Editing a nanobody against a calponin-homology domain

The target is a calponin-homology (CH) domain-containing protein from Bilateria: MTLGMIWTIILRFAIQDISVEETSAKEGLLLWCQRKTAPYRNVNVQNFHTSWKDGLALCALIHRHRPDLIDYAKLRKDDPIGNLNTAFEVAEKYLDIPKMLDAEDIVNTPKPDEKAIMTYVSCFYHAFAGAELTSTR

The starting nanobody, numbered sequentially along its chain, is: QVQLVESGGGLVQPGGSLRLSCVASGFPVSLAMMNWFRQAPGKEREFVAGVLGILGLTYYADSVKGRFTVSRDDAKNTVYLQMNSLKPEDTGVYYCKRSIYYGYPSLWGQGTQVTVSS

Predicted starting complex, target first:
């Protein structure tokens, strides 16, 4: 079973207004991230490494689905450690996503580990896709 | 009934191994985020390892990386934690947890005791 088939199935259940084509799991997750963060002008997700270093993409994913959990308007691009830790704390407490990344490591690594970031972002997809399927906001 | 039942804990000497099992009922583990947590006496529960959904992506706390392996048998609806090179600081009650699942609240097992002592 290919990764593309698995992510196509997952995306179909969670994102009904996206054209469902057979795409790789990585490309499908990236498209989902881009779509969900599209309203956020300071967020431009292009990959699963450098695009996530300032923490705003993670905060935007959370705010898009749970605007009550993050005061996004007060976040600043020049505080990447603060932004990342805000996302990590909120995800752990409210979304049951364990802390598996270190903000200092992400900020201090020129190209953070793509597999680690993709794994962590997949946890958000799972959390939010499930909520969208069982309840509407 | 939706539940998680852990087993496989026990008393082991440092350097030994144990394999924990978590049998899930009422939902497929293959669609869930399944995590292991542990709690030492007087401390808060801490994340140990987990496995995510259809892709079976695994992730670990730094303190156990390279020593512990999480795995899953979808046919038995069971999650495993293989613990190798055990240390006294690994002592605690080990809990299986399903994170929030399709809008349903998180679910904890009752726990299984692991004691590592010489």
């Amino acid at each position: 079973m290919t990764l593309g088939m698995i992510w196509t199935i997952i995306l179909r259940f969670a994102i009904q207004d996206i054209s469902v084509e057979e795409t790789s799991a990585k490309e499908g997750l990236l498209l989902w991230c881009q779509r969900k963060t599209a309203p956020y002008r300071n967020v431009n997700v292009q990959n699963f490494h450098t695009s996530w270093k300032d923490g705003l993409a993670l905060c935007a994913l959370i705010h898009r689905h749970r605007p009550d959990l993050i005061d996004y308007a007060k976040l600043r691009k020049d505080d990447p450690i603060g932004n990342l830790n805000t996302a990590f704390e909120v995800a752990e407490k409210y979304l049951d996503i364990p802390k598996m990344l270190d903000a200092e490591d992400i900020v201090n690594t020129p190209k953070p580990d793509e597999k680690a970031i993709m794994t962590y972002v997949s946890c958000f997809y799972h959390a939010f896709a499930g909520a969208e399927l069982t309840s509407t906001r | 009934q939706v539940q998680l039942v852990e087993s496989g804990g026990g008393l082991v000497q440092p350097g030994g191994s144990l394999r924990l099992s978590c049998v899930a009922s009422g939902f497929p583990v293959s669609l869930a985020m399944m995590n292991w947590f542990r709690q030492a006496p007087g401390k808060e529960r801490e994340f140990v390892a987990g496995v995510l959904g259809i892709l079976g992506l695994t992730y670990y706390a730094d303190s156990v990386k390279g020593r512990f392996t999480v795995s899953r048998d979808d046919a038995k609806n069971t999650v495993y934690l293989q613990m190798n090179s055990l240390k006294p600081e690994d002592t605690g009650v080990y809990y299986c947890k399903r994170s929030i699942y399709y809008g349903y609240p998180s679910l904890w097992g009752q726990g299984t005791q692991v004691t590592v002592s010489s």

All structures and binding outcomes here are computed rather than measured.

1. Q: With the starting nanobody as the baseline, what does Met33→Leu in CDR1 do? A: It is predicted to diminish binding. Met33 packs against the target's Cys123, whereas the leucine variant has no reliable modelled pose. Both side chains are hydrophobic, so the difference may lie in shape: methionine is long and flexible, while leucine is shorter and branched.

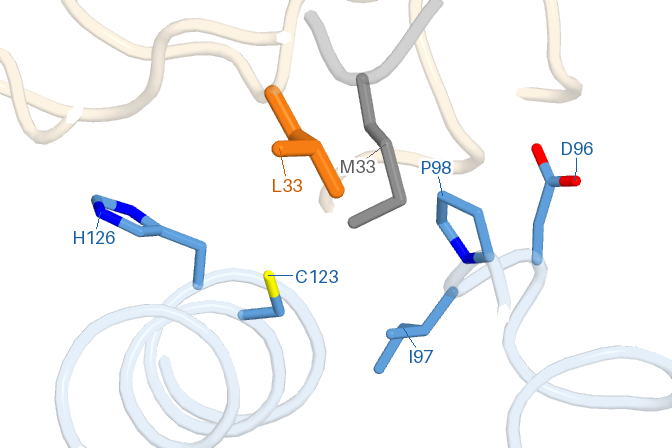
Met33→Leu near the target's Pro98, Cys123 and His126, with the old side chain gray, the new one orange and target residues blue. The close-ups each come from a single predicted structure, whose polar contacts are dashed; the text counts only contacts that most of the models share.

2. Q: How does the nanobody fare with Ala32→Pro in CDR1, Leu55→Ile in CDR2 and Ser99→Asp in CDR3? A: It scores far below the baseline and cannot be placed with confidence. Ala32 only grazes the target's His126, and Leu55 has no consistent partner, but Ser99 hydrogen-bonds to the backbone of the target's Asp96. Putting another negative charge there could cause repulsion, although the three edits cannot be judged separately.

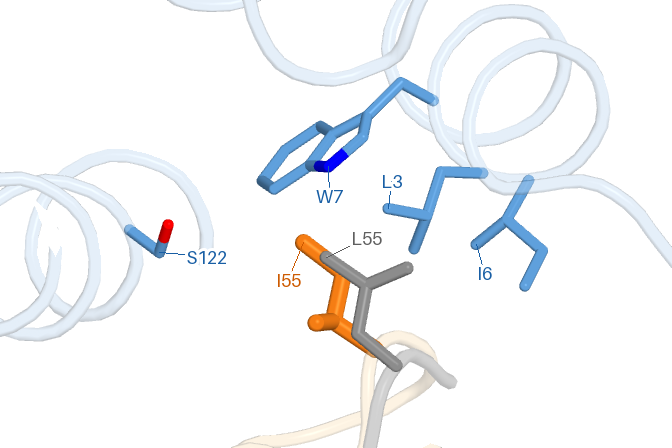
Leu55→Ile, laid onto the baseline's pose, with the target's Leu3, Ile6, Trp7 and Ser122.

3. Q: What happens when Leu31→Asn and Ala32→Ser in CDR1 join Ile100→Ser in CDR3? A: Predicted affinity increases, and this variant becomes the baseline. Ser100 keeps isoleucine's backbone hydrogen bond to the target's Asp96 and adds one through its hydroxyl, a natural partner for a carboxylate. The pose shifts, bringing the nanobody's Met33 against the target's Pro98. Meanwhile, position 31 gives up its backbone bond to the target's His126, and Ser32 has no lasting contact. The new hydroxyl bond is a plausible cause, but the credit belongs to the set.

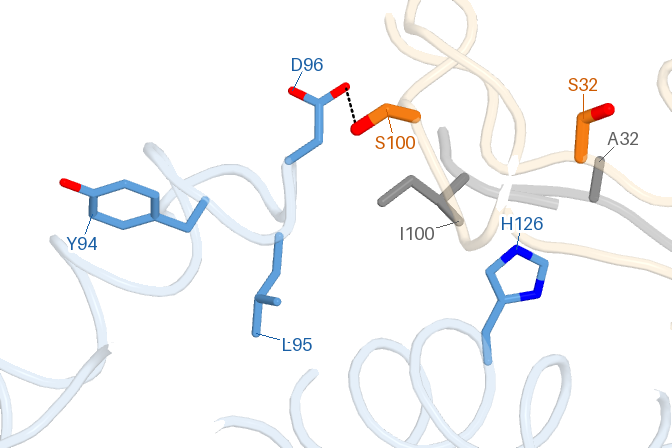
Ile100→Ser and Ala32→Ser, with the target's Tyr94, Leu95, Asp96 and His126.

4. Q: What follows from Asn35→Ala in CDR1, together with Leu57→Val and Tyr59→Glu in CDR2? A: Predicted affinity decreases sharply. Asn35 and Leu57 only brush the target, at Pro98 and Ser122 respectively, while Tyr59 rests on its Met100 and Thr119. The variant has no dependable pose. Replacing an aromatic ring with a charge on a largely nonpolar patch is a likely cost, though it is not tested alone.

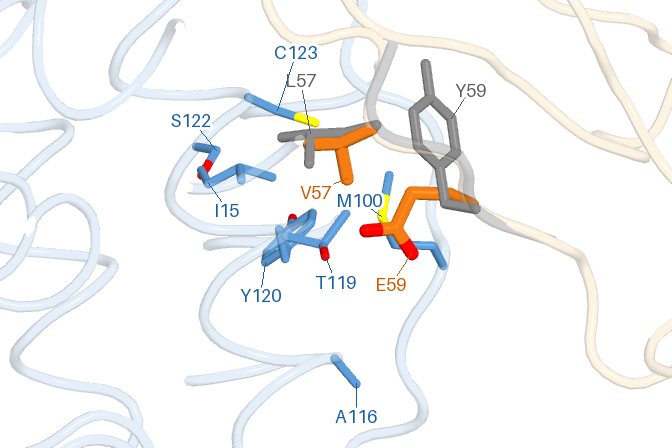
Tyr59→Glu and Leu57→Val, laid onto the baseline's pose, with the target's Met100, Thr119 and Ser122.

5. Q: What is the effect of Leu52→Tyr in CDR2, with Ser99→Asn and Tyr102→Ser in CDR3? A: The combination is predicted to diminish binding greatly, and no convincing complex emerges. In the baseline, Leu52 lies against the target's Ser122, Cys123 and His126, Ser99 bonds to its Asp96 backbone, and Tyr102 touches its Ala131. Larger side chains might crowd the first two sites, and serine offers less packing surface at the third.

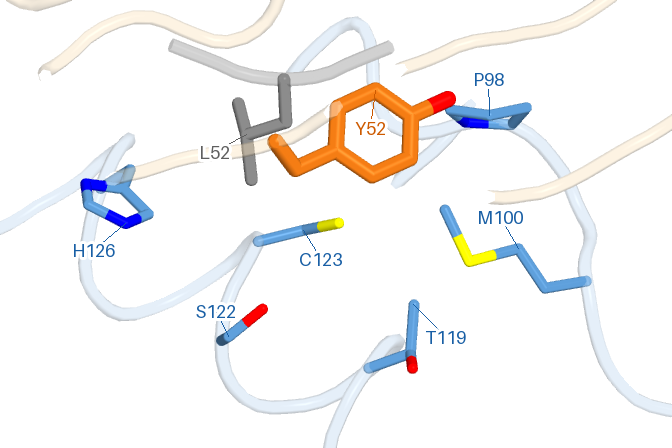
Leu52→Tyr beside the target's Ser122, Cys123 and His126.

6. Q: How does Tyr59→Ile in CDR2 do by itself? A: It scores far below the baseline. Tyrosine's packing on the target's Met100 and Thr119 gives way to an uncertain pose. Isoleucine is hydrophobic, so that property is evidently not enough; the site probably favors the reach and flat face of a ring.

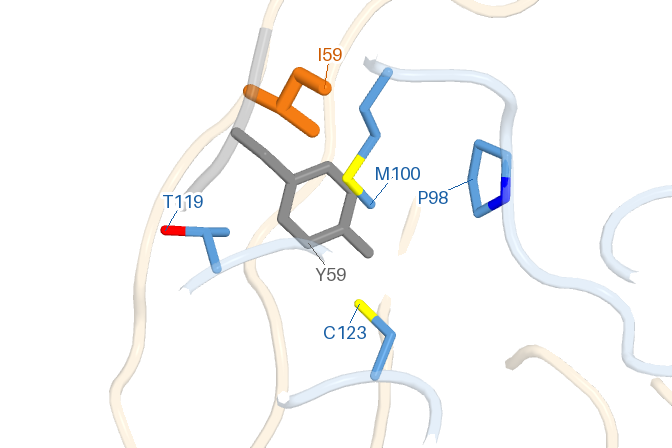
Tyr59→Ile, with the target's Pro98, Met100, Thr119 and Cys123.

7. Q: What comes of Asn31→Asp in CDR1, Leu57→Met in CDR2 and Ser106→Thr in CDR3? A: There is a large decrease in predicted affinity. The original residues make only glancing contact with the target's His126, Ser122 and Asp96, respectively, yet the variant cannot be positioned reliably. These light contacts do not explain the loss.

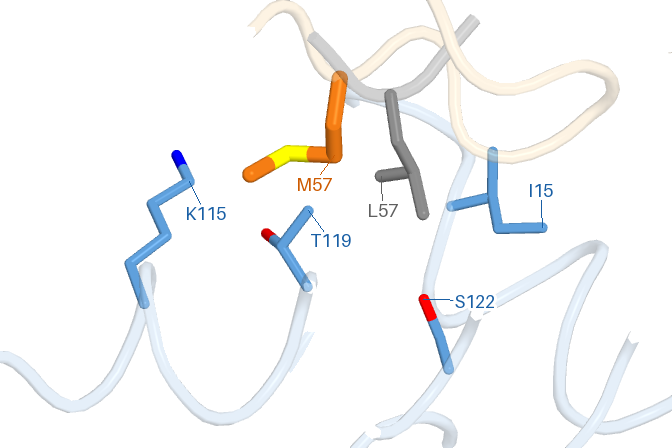
Leu57→Met near the target's Ile15, Lys115, Thr119 and Ser122.

8. Q: What does Asn31→Ile in CDR1 change? A: Predicted affinity stays about the same, so the baseline keeps Asn31. Where asparagine skims the target's His126, isoleucine packs on its Thr8. The pose moves, and the nanobody's Tyr102 meets the target's Thr134. Extra contacts need not bring a net benefit.

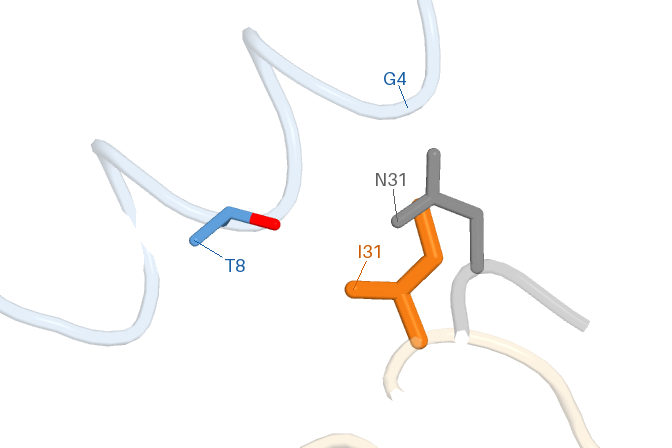
Asn31→Ile, with the target's Gly4 and Thr8.

9. Q: And what about Asn31→Ser at the same position? A: It scores about level with the baseline, which is retained. The pose shifts, but serine, like asparagine, only grazes the target's His126. Since polar and hydrophobic residues perform alike here, this side chain seems to contribute little.

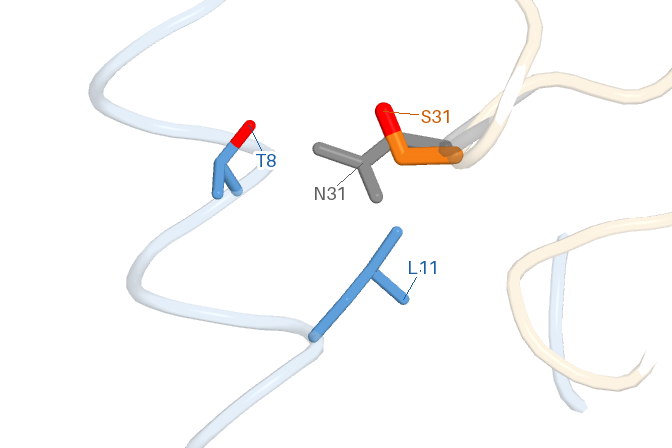
Asn31→Ser, with the baseline nanobody laid onto the new pose, near the target's Thr8 and Leu11.

10. Q: How do Leu55→Trp and Thr58→Gln in CDR2 work with Ser99→Asn in CDR3? A: Together they are predicted to diminish binding severely, leaving no trustworthy pose. Leu55 has no regular contact and Thr58 hardly reaches the target's Thr119, so Ser99, bonded to the target's Asp96 backbone, has the clearest role to lose. Asn99 also appears in step 5, which raises suspicion, but the bulk of Trp55 could matter too.

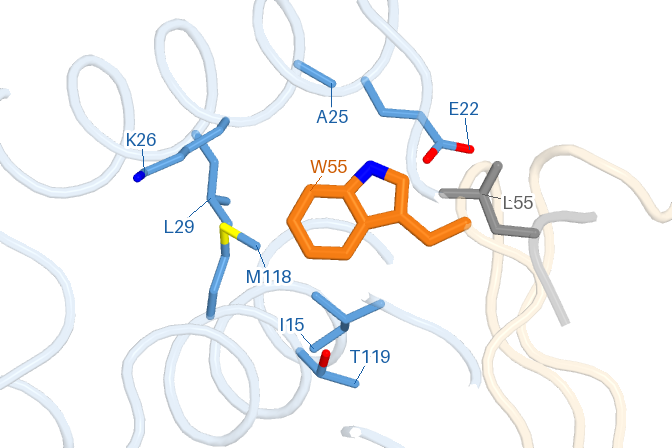
Leu55→Trp, with the target's Ile15, Ala25, Lys26, Leu29 and Met118.

11. Q: What results from Asn35→Ser in CDR1, Ile54→Phe in CDR2 and Tyr102→Met in CDR3? A: The variant scores far below the baseline, and its placement is uncertain. Before the edits, Asn35 and Ile54 lightly touch the target's Pro98 and Gln16, respectively, and Tyr102 packs on its Ala131. Adding a ring at 54 or removing one at 102 might be responsible, but this step cannot single out any edit.

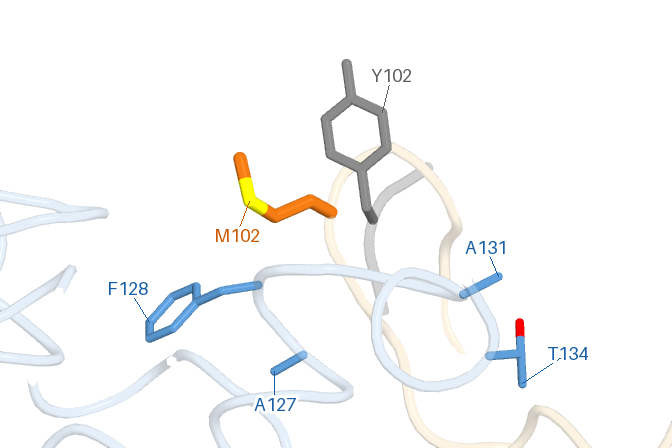
Tyr102→Met beside the target's Ala127, Phe128, Ala131 and Thr134.

12. Q: What does Tyr59→Trp in CDR2 do? A: Predicted affinity decreases. Tryptophan preserves the packing on the target's Met100 and Thr119 and also reaches its Cys123, but the nanobody's Leu52 loses contact with that cysteine. An aromatic ring seems to suit this site better than isoleucine does, though the larger ring may intrude on its neighbor's place.

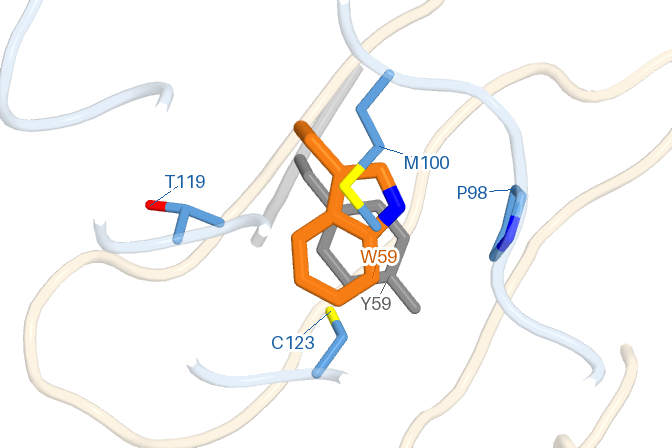
Tyr59→Trp, with the target's Pro98, Met100, Thr119 and Cys123.

13. Q: How does Ile54→Thr in CDR2 affect the design? A: It is predicted to boost binding greatly and is carried into the baseline. Ile54 just brushes the target's Gln16, and Thr54 has no persistent contact at all. The pose shifts, and the nanobody's Tyr102 packs on the target's Thr134, but that contact also appears in step 8 without benefit. The contacts therefore leave the gain unexplained. Perhaps a smaller, more polar residue lets the loop settle more comfortably.

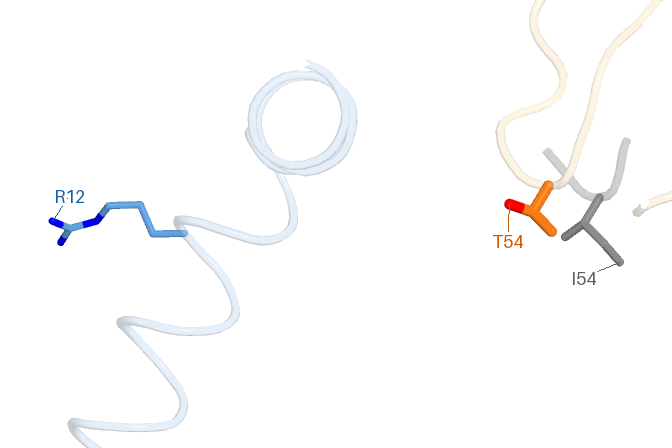
Ile54→Thr near the target's Arg12.

14. Q: What happens with Ser99→Thr, Ser100→Arg and Tyr102→Ser, all in CDR3? A: The trio scores below the baseline. Thr99 still packs on the target's Asp96 but lacks serine's bond to its backbone. Arg100 keeps its own backbone bond to Asp96, yet trades the side-chain bond for one to the backbone of the target's Tyr94, forming no salt bridge. Ser102 retains a hydrogen bond to the target's Thr134 but not tyrosine's packing on Gly130, Ala131 and Thr134.

As the pose shifts, the nanobody's Met33 also leaves the target's Ile97, and Asn31 loses the backbone bond to the target's His126 that it makes in the current baseline. The cost may be spread across these changes.

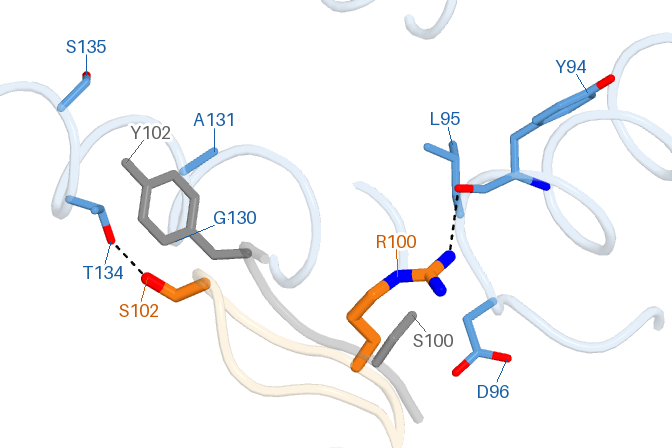
Ser100→Arg and Tyr102→Ser, with the target's Tyr94, Asp96, Gly130, Ala131 and Thr134.

15. Q: What is the result of Leu52→His in CDR2? A: Predicted affinity decreases steeply. Leucine fits against the target's helix at Ser122, Cys123 and His126, whereas histidine yields no credible pose. A rigid, polar ring probably matches this surface less well than an aliphatic side chain, which would also fit the result with tyrosine in step 5.

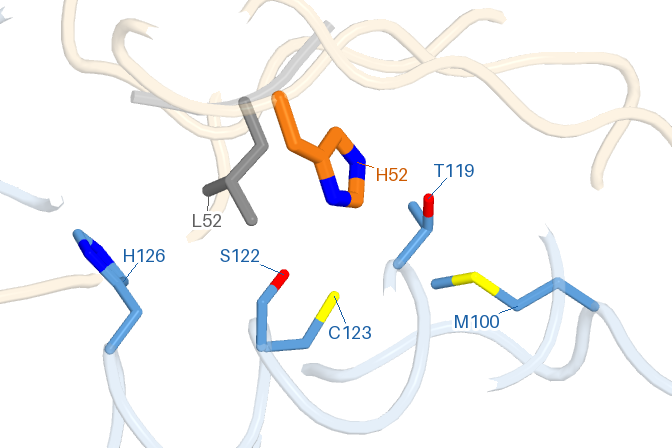
Leu52→His beside the target's Ser122, Cys123 and His126.

16. Q: How does the design respond to Tyr59→Pro in CDR2? A: It scores far below the baseline, with no well-defined complex. Proline probably cannot span the gap to the target's Met100 and Thr119 as tyrosine does. It also lacks a backbone NH and may distort the nanobody's strand.

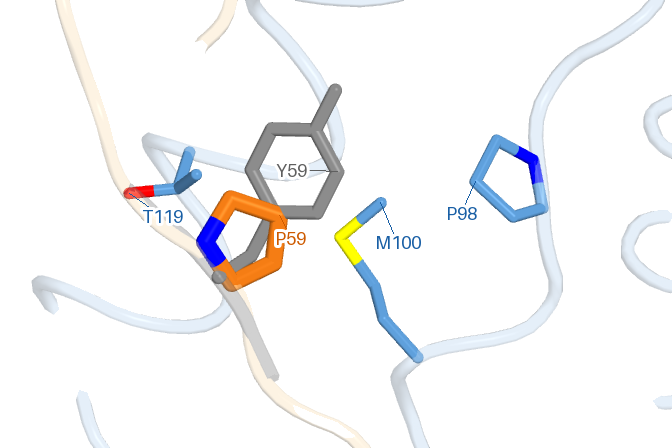
Tyr59→Pro, laid onto the baseline's pose, with the target's Pro98, Met100 and Thr119.

17. Q: What does Tyr102→His in CDR3 do? A: The edit is predicted to boost binding and joins the baseline. Tyrosine packs on the target's Gly130, Ala131 and Thr134 and hydrogen-bonds to Thr134. Histidine instead packs on Phe128 and Ala131 and bonds to the backbones of Ala127 and Ala131. Its compact ring may suit this helix end, where backbone carbonyls are often free to accept hydrogen bonds. The gain comes despite the nanobody's Asn31 losing its backbone bond to the target's His126.

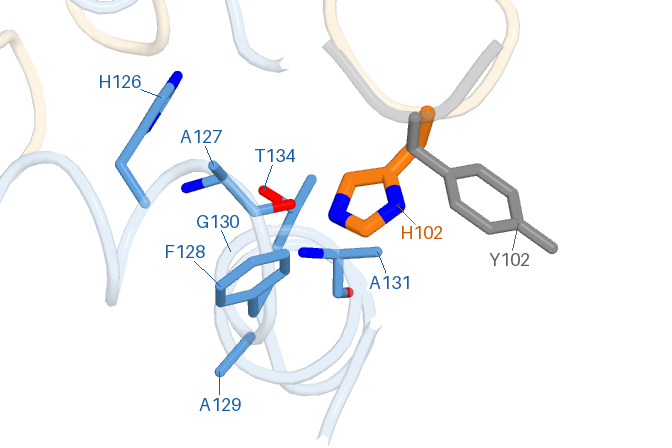
Tyr102→His, with the target's Ala127, Phe128, Gly130, Ala131 and Thr134.

18. Q: What is the effect of Ser99→Lys in CDR3? A: Predicted affinity decreases greatly. Lysine still packs on the target's Asp96 but forms no salt bridge, and its hydrogen bond goes to the backbone of the target's Leu95 instead of Asp96. The pose shifts, so the nanobody's Met33 leaves the target's Ile97 and His102 loses its bonds to the target's Ala127 and Ala131. Size seems to matter more here than complementary charge: every replacement tried is larger than serine, and every variant carrying one scores below its baseline.

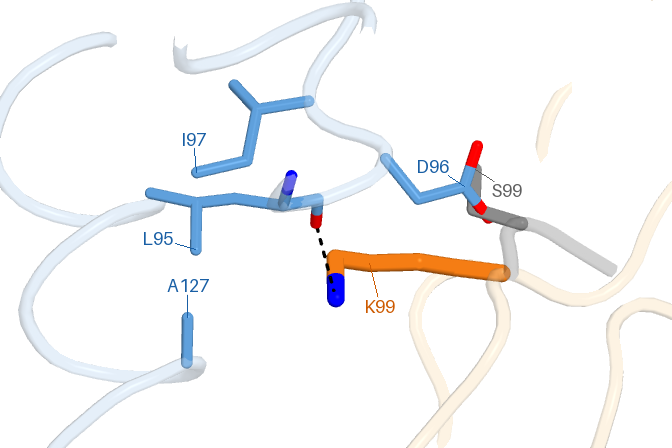
Ser99→Lys near the target's Leu95, Asp96, Ile97 and Ala127.

The best design overall comes from step 17 and carries Leu31→Asn, Ala32→Ser, Ile54→Thr, Ile100→Ser and Tyr102→His. It scores far above the starting nanobody, and its interface is predicted with confidence.

Its sequence is: QVQLVESGGGLVQPGGSLRLSCVASGFPVSNSMMNWFRQAPGKEREFVAGVLGTLGLTYYADSVKGRFTVSRDDAKNTVYLQMNSLKPEDTGVYYCKRSSYHGYPSLWGQGTQVTVSS

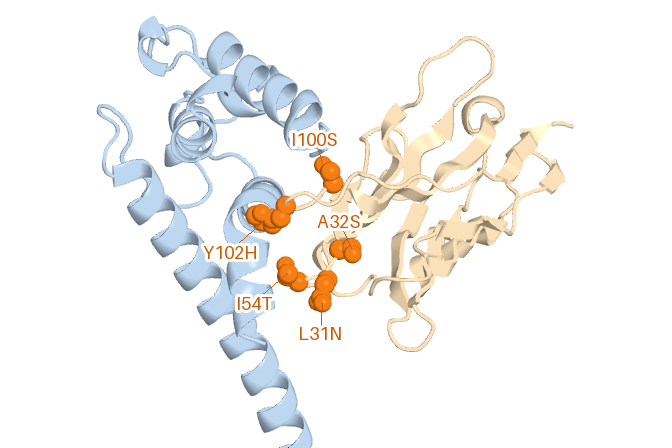
The whole final complex, with the target pale blue, the nanobody pale orange and side chains that differ from the start as orange spheres.

What does this target want from a binder? At its Asp96 loop, the predictions favor a salt bridge from the nanobody's Lys97 and hydrogen bonds from small residues, Ser99 and Ser100. On the neighboring surface they favor closely fitted packing: the nanobody's flexible Met33 on the target's Ile97 and Cys123, aliphatic Leu52 on Ser122, Cys123 and His126, and aromatic Tyr59 on Met100 and Thr119. The nanobody's Phe47, Leu57 and Tyr101 add packing on the target's Pro98, Thr119 and His126, respectively.

At the helix end around the target's Ala127 and Ala131, the predictions favor histidine at nanobody position 102, a ring that can both pack and hydrogen-bond. They strongly prefer threonine to isoleucine at 54, for reasons the contacts do not reveal, and accept asparagine, isoleucine or serine at 31. They argue against leucine at 33, polar rings at 52, larger side chains at 99, and either removing or enlarging the ring at 59.